Student: How does a small helical binder cover a greasy surface while satisfying the charged side chains around it? That is the problem posed by this site on an HTH merR-type domain-containing protein from Candidatus Pacearchaeota.

The target sequence is: MKERGHILEILKNAKVALEQNDSYELKKLSNMTIHTASISKDVDSISVAVTIYALSKIIEKDQYKNKKEWPDFIKNAKIFLEKAIANLEKDDVELFRRELTKIRNQVNSLSGDIKTFFEEVFRKAMLNKAKMMYEHGISAEETASVLGISQWELIDYFGKAGSVTKYDKTTEIEARVKYARKIFS

The starting minibinder is: QSKEERLEELVFRLAEIIFENEDKFSEYSINAAQLGIQLAIDALENGDDEEDFEFLIQLLEYFISKYSQ

Predicted starting complex, target first:
Amino acid sequence: MKERGHILEILKNAKVALEQNDSYELKKLSNMTIHTASISKDVDSISVAVTIYALSKIIEKDQYKNKKEWPDFIKNAKIFLEKAIANLEKDDVELFRRELTKIRNQVNSLSGDIKTFFEEVFRKAMLNKAKMMYEHGISAEETASVLGISQWELIDYFGKAGSVTKYDKTTEIEARVKYARKIFS
Amino acid sequence: QSKEERLEELVFRLAEIIFENEDKFSEYSINAAQLGIQLAIDALENGDDEEDFEFLIQLLEYFISKYSQ
């Protein structure tokens, strides 16, 4: 792991901030980590940044502290963070990554149903794809078919999204099909 | 382009990358990116502050950059 020393320093400071319920320090640490990730493009730096930021947002908001699950969440988050640090000190990257995944799973368990969340993102992604297909000259009928929705649902989307300009059919049929399959798959 | 519009665009782009390449990424990588998307949508719905939008834009840009290769 290229950024091991820096990640260790960030995680040790995050452990102290978590023990102190310091959401502001956790957010500061996440900003420092995202800056490092921008330079290295390292997946572990990005993963640490999002994990620390999520903890900062959970601690910031009073609504989570009133939940029945809160004592276990805080206890487990501290334990998993300690284990992540210990495993990374031993250079056990796979066990380190497993502990980070456990922290993120604790956040998901506390903050909401990830399935419902993905359904909303998928719906918005499909609607954005419909707009892009129109901008590339793909018909409403083809767009609805590729996305697996009715033409009525598609027309309703365009009515709410404002004006969408249909592009000229100068696009070759093969290019249009290839583009649509790229979006759908 | 407003930061809200930019963040929304990045959510869609990252979601596409994950859906197109789900079987090519580890659970670790997918789990991290999924949480990033969740946080971004929460910020869009709750109207979080400018600093939150700036962080999330940077975060999603880096996920997209890393996972598009």

Tutor: The site is mostly helical, with aromatic and aliphatic side chains among lysines and arginines. The structures and binding effects we discuss may be plausible, but all are computed, not measured. Each step makes substitutions in the binder and is compared with the incumbent, the best design so far.

Student: Binder L39, in helix 2, rests against target Y53 and A54. Might the L39K variant be expected to bind more poorly?

Tutor: No; it should bind better, and it becomes the incumbent. Lysine keeps both contacts, while binder N31 gains one with target T101. Its hydrocarbon stem can probably stand in for leucine, though the contacts don't fully explain the gain.

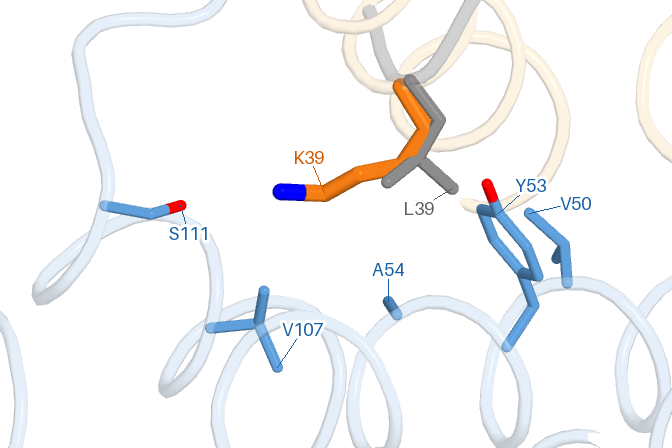
L39K near target Y53 and A54, with the old side chain gray, the new one orange and target residues blue. These views use one predicted model apiece and draw its polar contacts as dashes; the discussion ignores those that don't recur across predictions.

Student: E16, in helix 1, forms a salt bridge with target K129, and Y67, in helix 3, touches target V43. Would E16D with Y67M raise or lower predicted binding?

Tutor: Lower it sharply, by prediction, so the incumbent stays. No reliable binding arrangement emerges. Aspartate may be too short for the bridge, or methionine a poor replacement for the ring; we can't separate them.

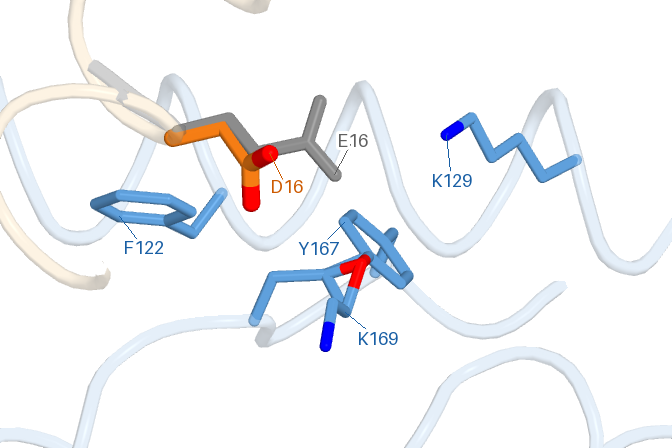
E16D, laid onto the earlier design's pose, near target F122 and K129.

Student: In the incumbent, F19 in helix 1 has no consistent partner, and N46 in helix 2 grazes target K61. Hypothetically, would F19I with N46D make binding worse or better?

Tutor: Better, by prediction, and both are carried forward. The binder shifts, I19 settles against target F118, V121 and F122, and D46 forms a salt bridge with K61. Either the hydrophobic fit or the charge pairing could be responsible.

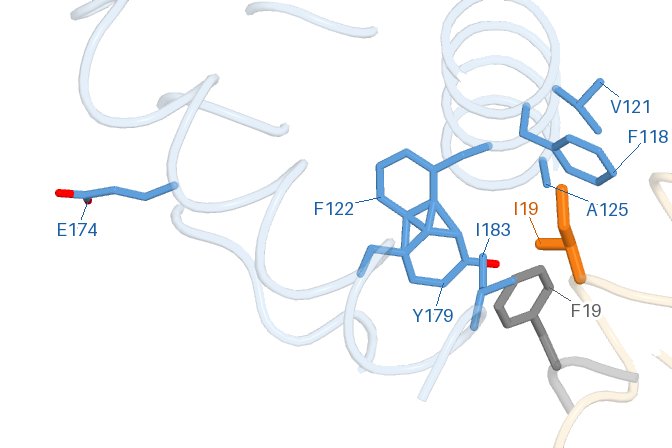
F19I near target F118, V121 and F122.

Student: D42, in helix 2, only brushes target Y64. Might D42Q be expected to weaken binding?

Tutor: No; binding should be similar, and the incumbent stands. Glutamine brushes Y64 too, suggesting that the charge matters little here.

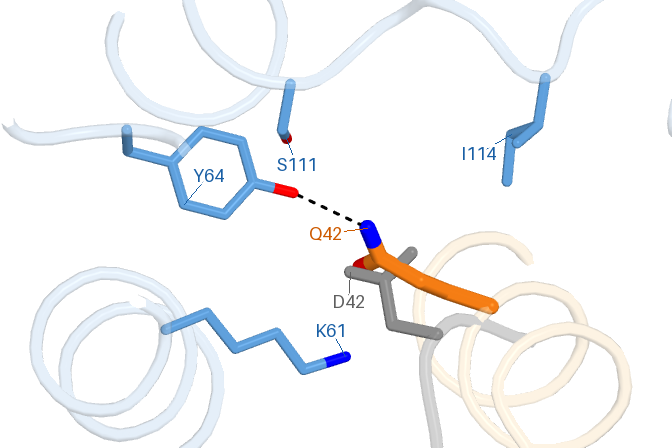
D42Q near target K61 and Y64.

Student: Next come Y28W, K39L and F55W. Y28, in helix 2, hydrogen-bonds to target D44, S47 and R104; K39 touches target Y53 and A54; F55, in helix 3, meets target S30, N31, I34 and Y53. Is binding expected to rise or fall?

Tutor: Fall, most likely, so none is kept. W55 adds a hydrogen bond to target N31, but W28 retains only the one to D44, and binder N31 loses its bonds to target R104 and N105. That thinner polar network may hurt, as may undoing the favorable L39K.

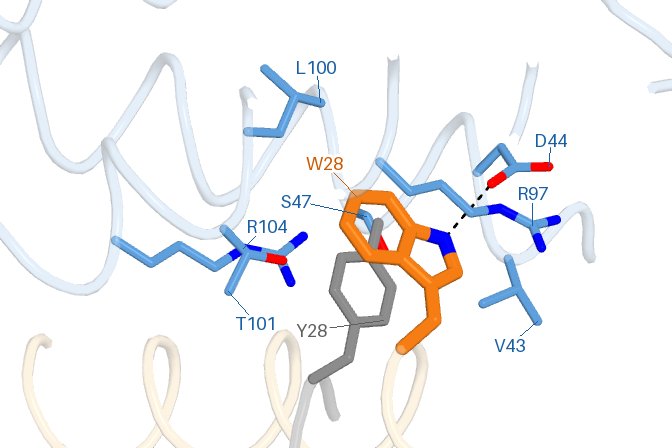
Y28W near target D44, S47, R97 and R104.

Student: F63, in helix 3, lies against target I46 and V50. Hypothetically, is F63W worse or better?

Tutor: Far worse in the prediction, and it is dropped. The variant finds no dependable placement on the target. I infer that the larger indole doesn't fit beside these aliphatic residues.

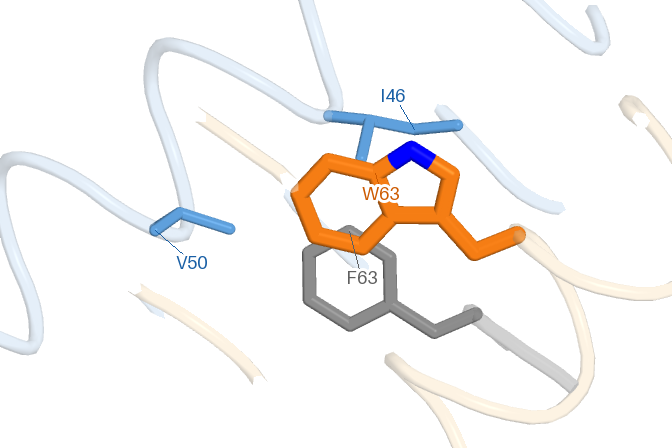
F63W near target I46 and V50.

Student: Now L35F, D42Q and Y62F. L35, in helix 2, touches target V50, A54, R104 and V107; D42 skims target Y64; Y62, in helix 3, meets target I34, S38 and I46. Might this variant be expected to bind more poorly?

Tutor: No; it should bind better, and it takes over as incumbent. In a shifted pose, F35 also reaches target N108, which now hydrogen-bonds to binder Q38. F62 lies against target A37, K41, D42, V43 and I46, while Q42 remains peripheral. Since D42Q alone makes little difference, the phenylalanines probably contribute, perhaps through closer packing, but neither is isolated.

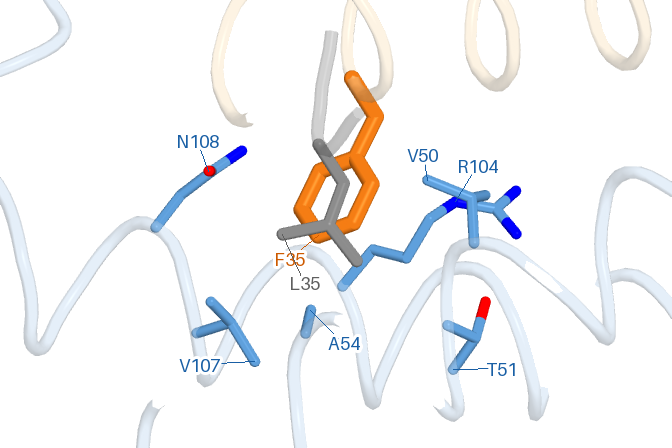
L35F near target V50, A54, R104, V107 and N108.

Student: F12, in helix 1, contacts target V121 and V177. In helix 2, A32 touches target S47 and E45 grazes target I114. Would F12Q, A32I and E45K be expected to raise or lower binding?

Tutor: Lower it, the prediction says, leaving the incumbent in place. Q12 has no lasting partner, K45 grazes target T116, and I32 meets target I46 and S47. The pose moves, and binder Y28 loses S47. Removing the ring or crowding Y28 could each be costly.

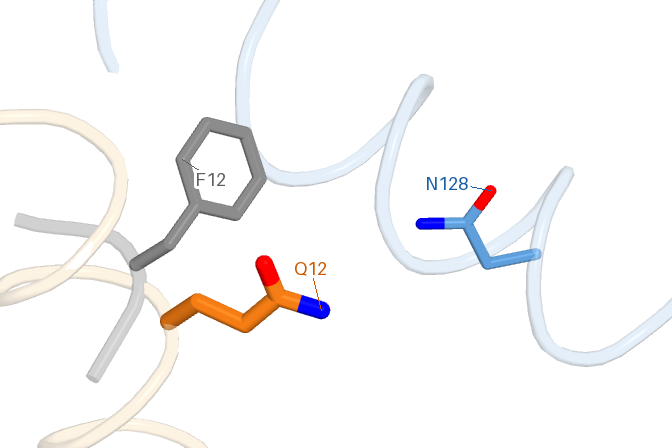
F12Q near target N128, with the old binder laid onto the new pose.

Student: What about E45K with Q58N? E45 skims target I114, and Q58, in helix 3, touches target I34. Hypothetically, worse or better?

Tutor: Neither, as modelled, so the incumbent remains. K45 rests on target F117 and N58 still reaches I34. Both positions seem tolerant of these polar replacements.

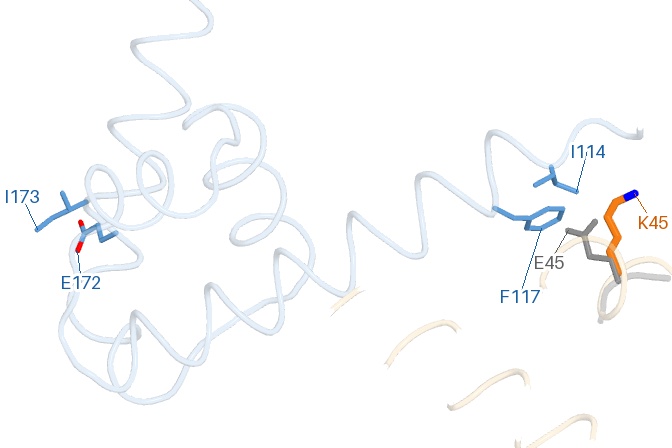
E45K near target I114 and F117.

Student: Take E20Q, Q34K and D52V. E20, in helix 1, touches target K129, and Q34, in helix 2, target F118. D52, in helix 3, forms salt bridges with target K27 and K57 and hydrogen-bonds to target Y53. Might binding be expected to suffer?

Tutor: Yes, much poorer binding is expected, and all are discarded. V52 still touches Y53 but cannot make those polar bonds. Q20 hardly reaches K129, while K34 adds target F122. Removing acids and adding a lysine probably suits this lysine-rich site badly, though no single substitution can be blamed.

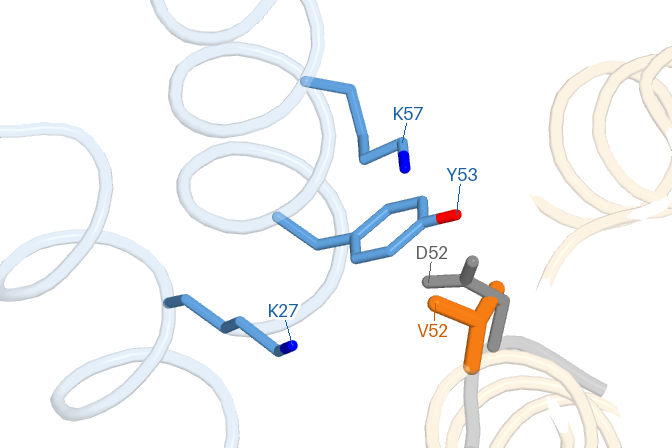
D52V near target K27, Y53 and K57.

Student: In helix 2, I37 contacts target F118 and F122, A40 has no regular partner, and E45 brushes target I114. Would I37L, A40S and E45K raise or lower predicted binding?

Tutor: Lower it greatly, as modelled; the incumbent holds. L37 keeps only F118, S40 grazes target Y53, and K45 has no stable contact. The binder shifts, losing the bond from its Q38 to target N108 and bringing its D48 near target E60, a like charge. Serine might disturb the helix, but that is a guess.

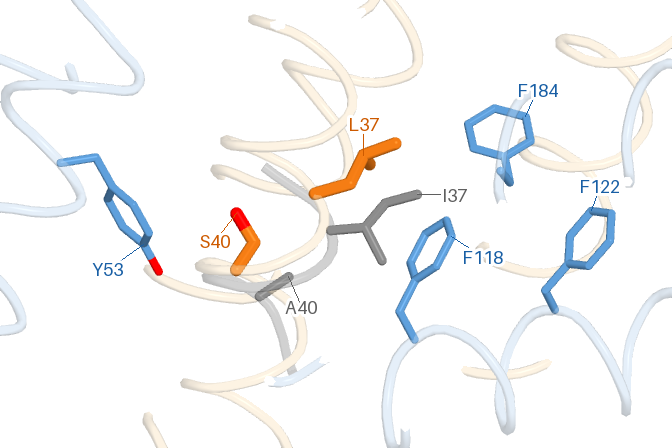
I37L and A40S near target Y53, F118 and F122.

Student: L59, in helix 3, sits against target I34, I46 and V50. Hypothetically, does L59A make binding worse or better?

Tutor: Neither, by prediction, and it isn't adopted. Alanine only just reaches those residues. Perhaps the binder's neighboring F55 and F62 hold this helix well enough.

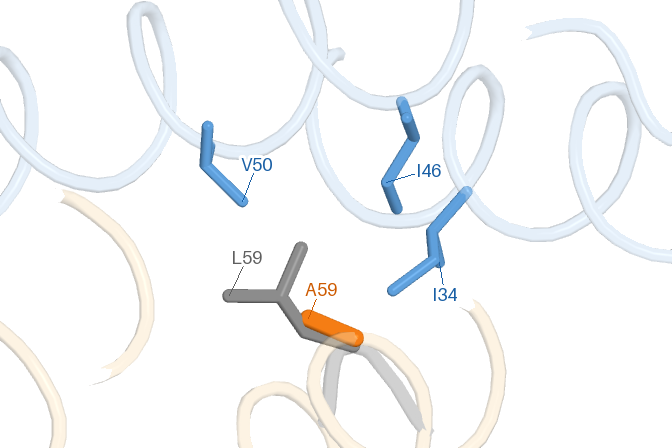
L59A near target I34, I46 and V50.

Student: Q38, in helix 2, hydrogen-bonds to target N108 and touches I114 and F118. Might Q38M be expected to bind more poorly?

Tutor: No; binding should be similar, so we keep the incumbent. Methionine gives up the hydrogen bond but lies against N108 and F118. Nonpolar contact may compensate.

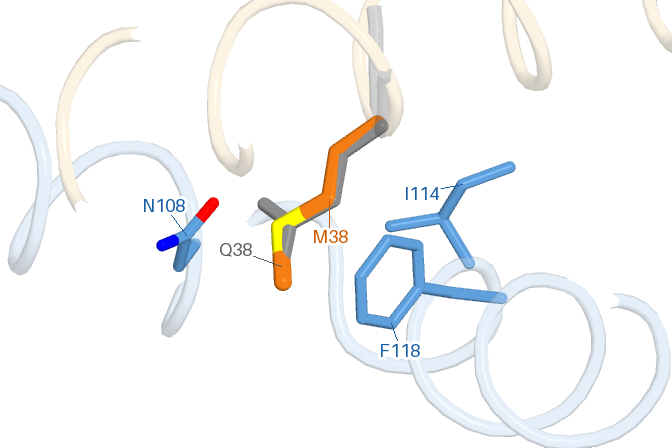
Q38M near target N108, I114 and F118.

Student: I41, also in helix 2, meets target F117 and V121. Relative to the incumbent, would I41L be expected to raise or lower binding?

Tutor: Neither; it would likely leave predicted binding about unchanged, and I41 stays. Leucine additionally reaches target I114 and F118, so touching more residues need not help. Either aliphatic shape seems to serve.

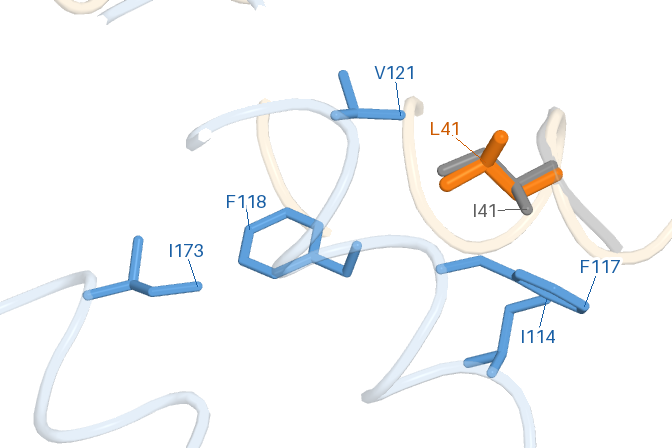
I41L near target I114, F117, F118 and V121.

Student: Consider E4D, F12V and F63Q. E4, in helix 1, has no steady partner; F12 touches target V121 and V177, and F63 target I46. Hypothetically, worse or better?

Tutor: Predicted to be far worse, so none survives. D4 stays unengaged, V12 merely skims target V121 and K124, and Q63 still touches I46. Binder F62 also loses target D42 and V43. Removing a ring at both ends of the interface is the likely cost, with the shares unknown.

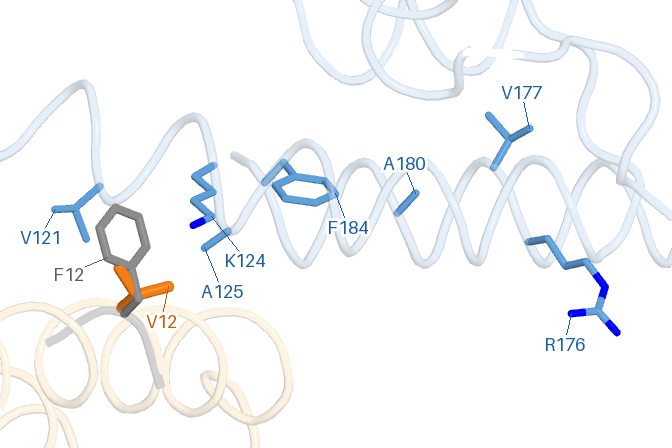
F12V near target V121, K124 and V177.

Student: Suppose I37L is paired with L59A. I37 contacts target F118 and F122, and L59 target I34, I46 and V50. Might poorer binding be expected?

Tutor: No; it should be similar, and the incumbent is retained. L37 loses F122 and A59 makes only faint contact. Since I37L and E45K are each tolerated in other company, their earlier large predicted loss with A40S may come from the serine or the combination.

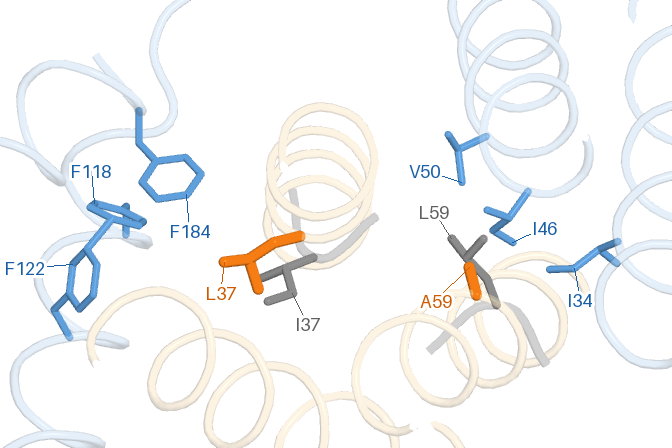
L59A and I37L near target I34, I46, V50, F118 and F122.

Student: And F12Q with E45K, where F12 rests on target V121 and V177 and E45 grazes target I114? Would that be predicted to raise or lower binding?

Tutor: Lower it, most likely, so neither is kept. Q12 hydrogen-bonds to target N128 and K45 brushes F117, but the pose shifts and binder D48 loses its salt bridges to target K57 and K61. Every variant replacing F12 fares worse in prediction, suggesting that the ring matters, though it never changes alone.

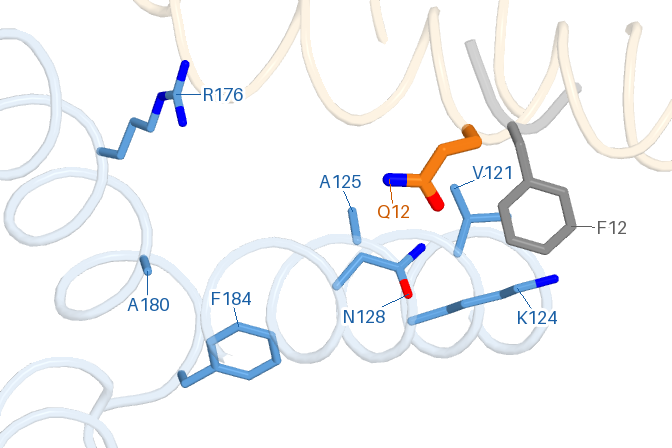
F12Q near target V121, K124 and N128.

Student: Which design is best overall?

Tutor: The one carrying F19I, L35F, L39K, D42Q, N46D and Y62F. It is predicted to bind far better than the start, with a confidently modelled interface.

Its sequence is: QSKEERLEELVFRLAEIIIENEDKFSEYSINAAQFGIQKAIQALEDGDDEEDFEFLIQLLEFFISKYSQ

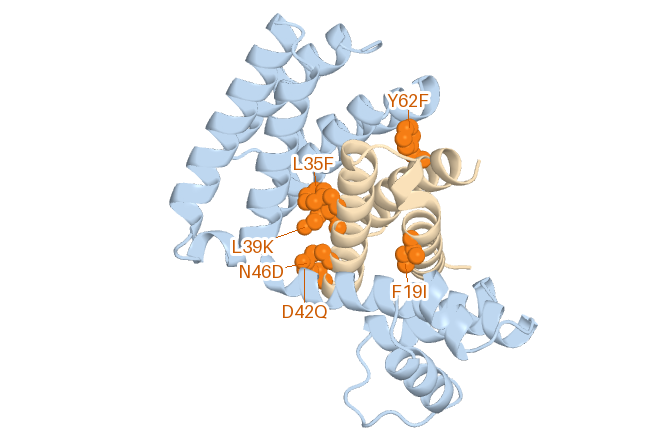
The final complex, with the target pale blue, the binder pale orange and side chains that differ from the start as orange spheres.

Student: So what does this target want from a binder?

Tutor: The predictions favor hydrophobic coverage of two patches. Binder F12, I19, I37 and I41 cover the one around target F118, V121 and F122. Binder F35, F55, F62 and F63 cover the one around target I34, I46 and V50. Around these, they favor acids at binder positions 46, 48 and 52 facing target K27, K57 and K61, tyrosine at 28 bonding to target D44 and S47, and lysine over leucine at 39. Binder positions 38, 41, 42 and 59 tolerate the alternatives tried.

They disfavor tryptophan at 63. Less certainly, since these changes come in groups, they disfavor removing the rings at 12 and 63, replacing D52 with valine, putting serine at 40 or shortening E16.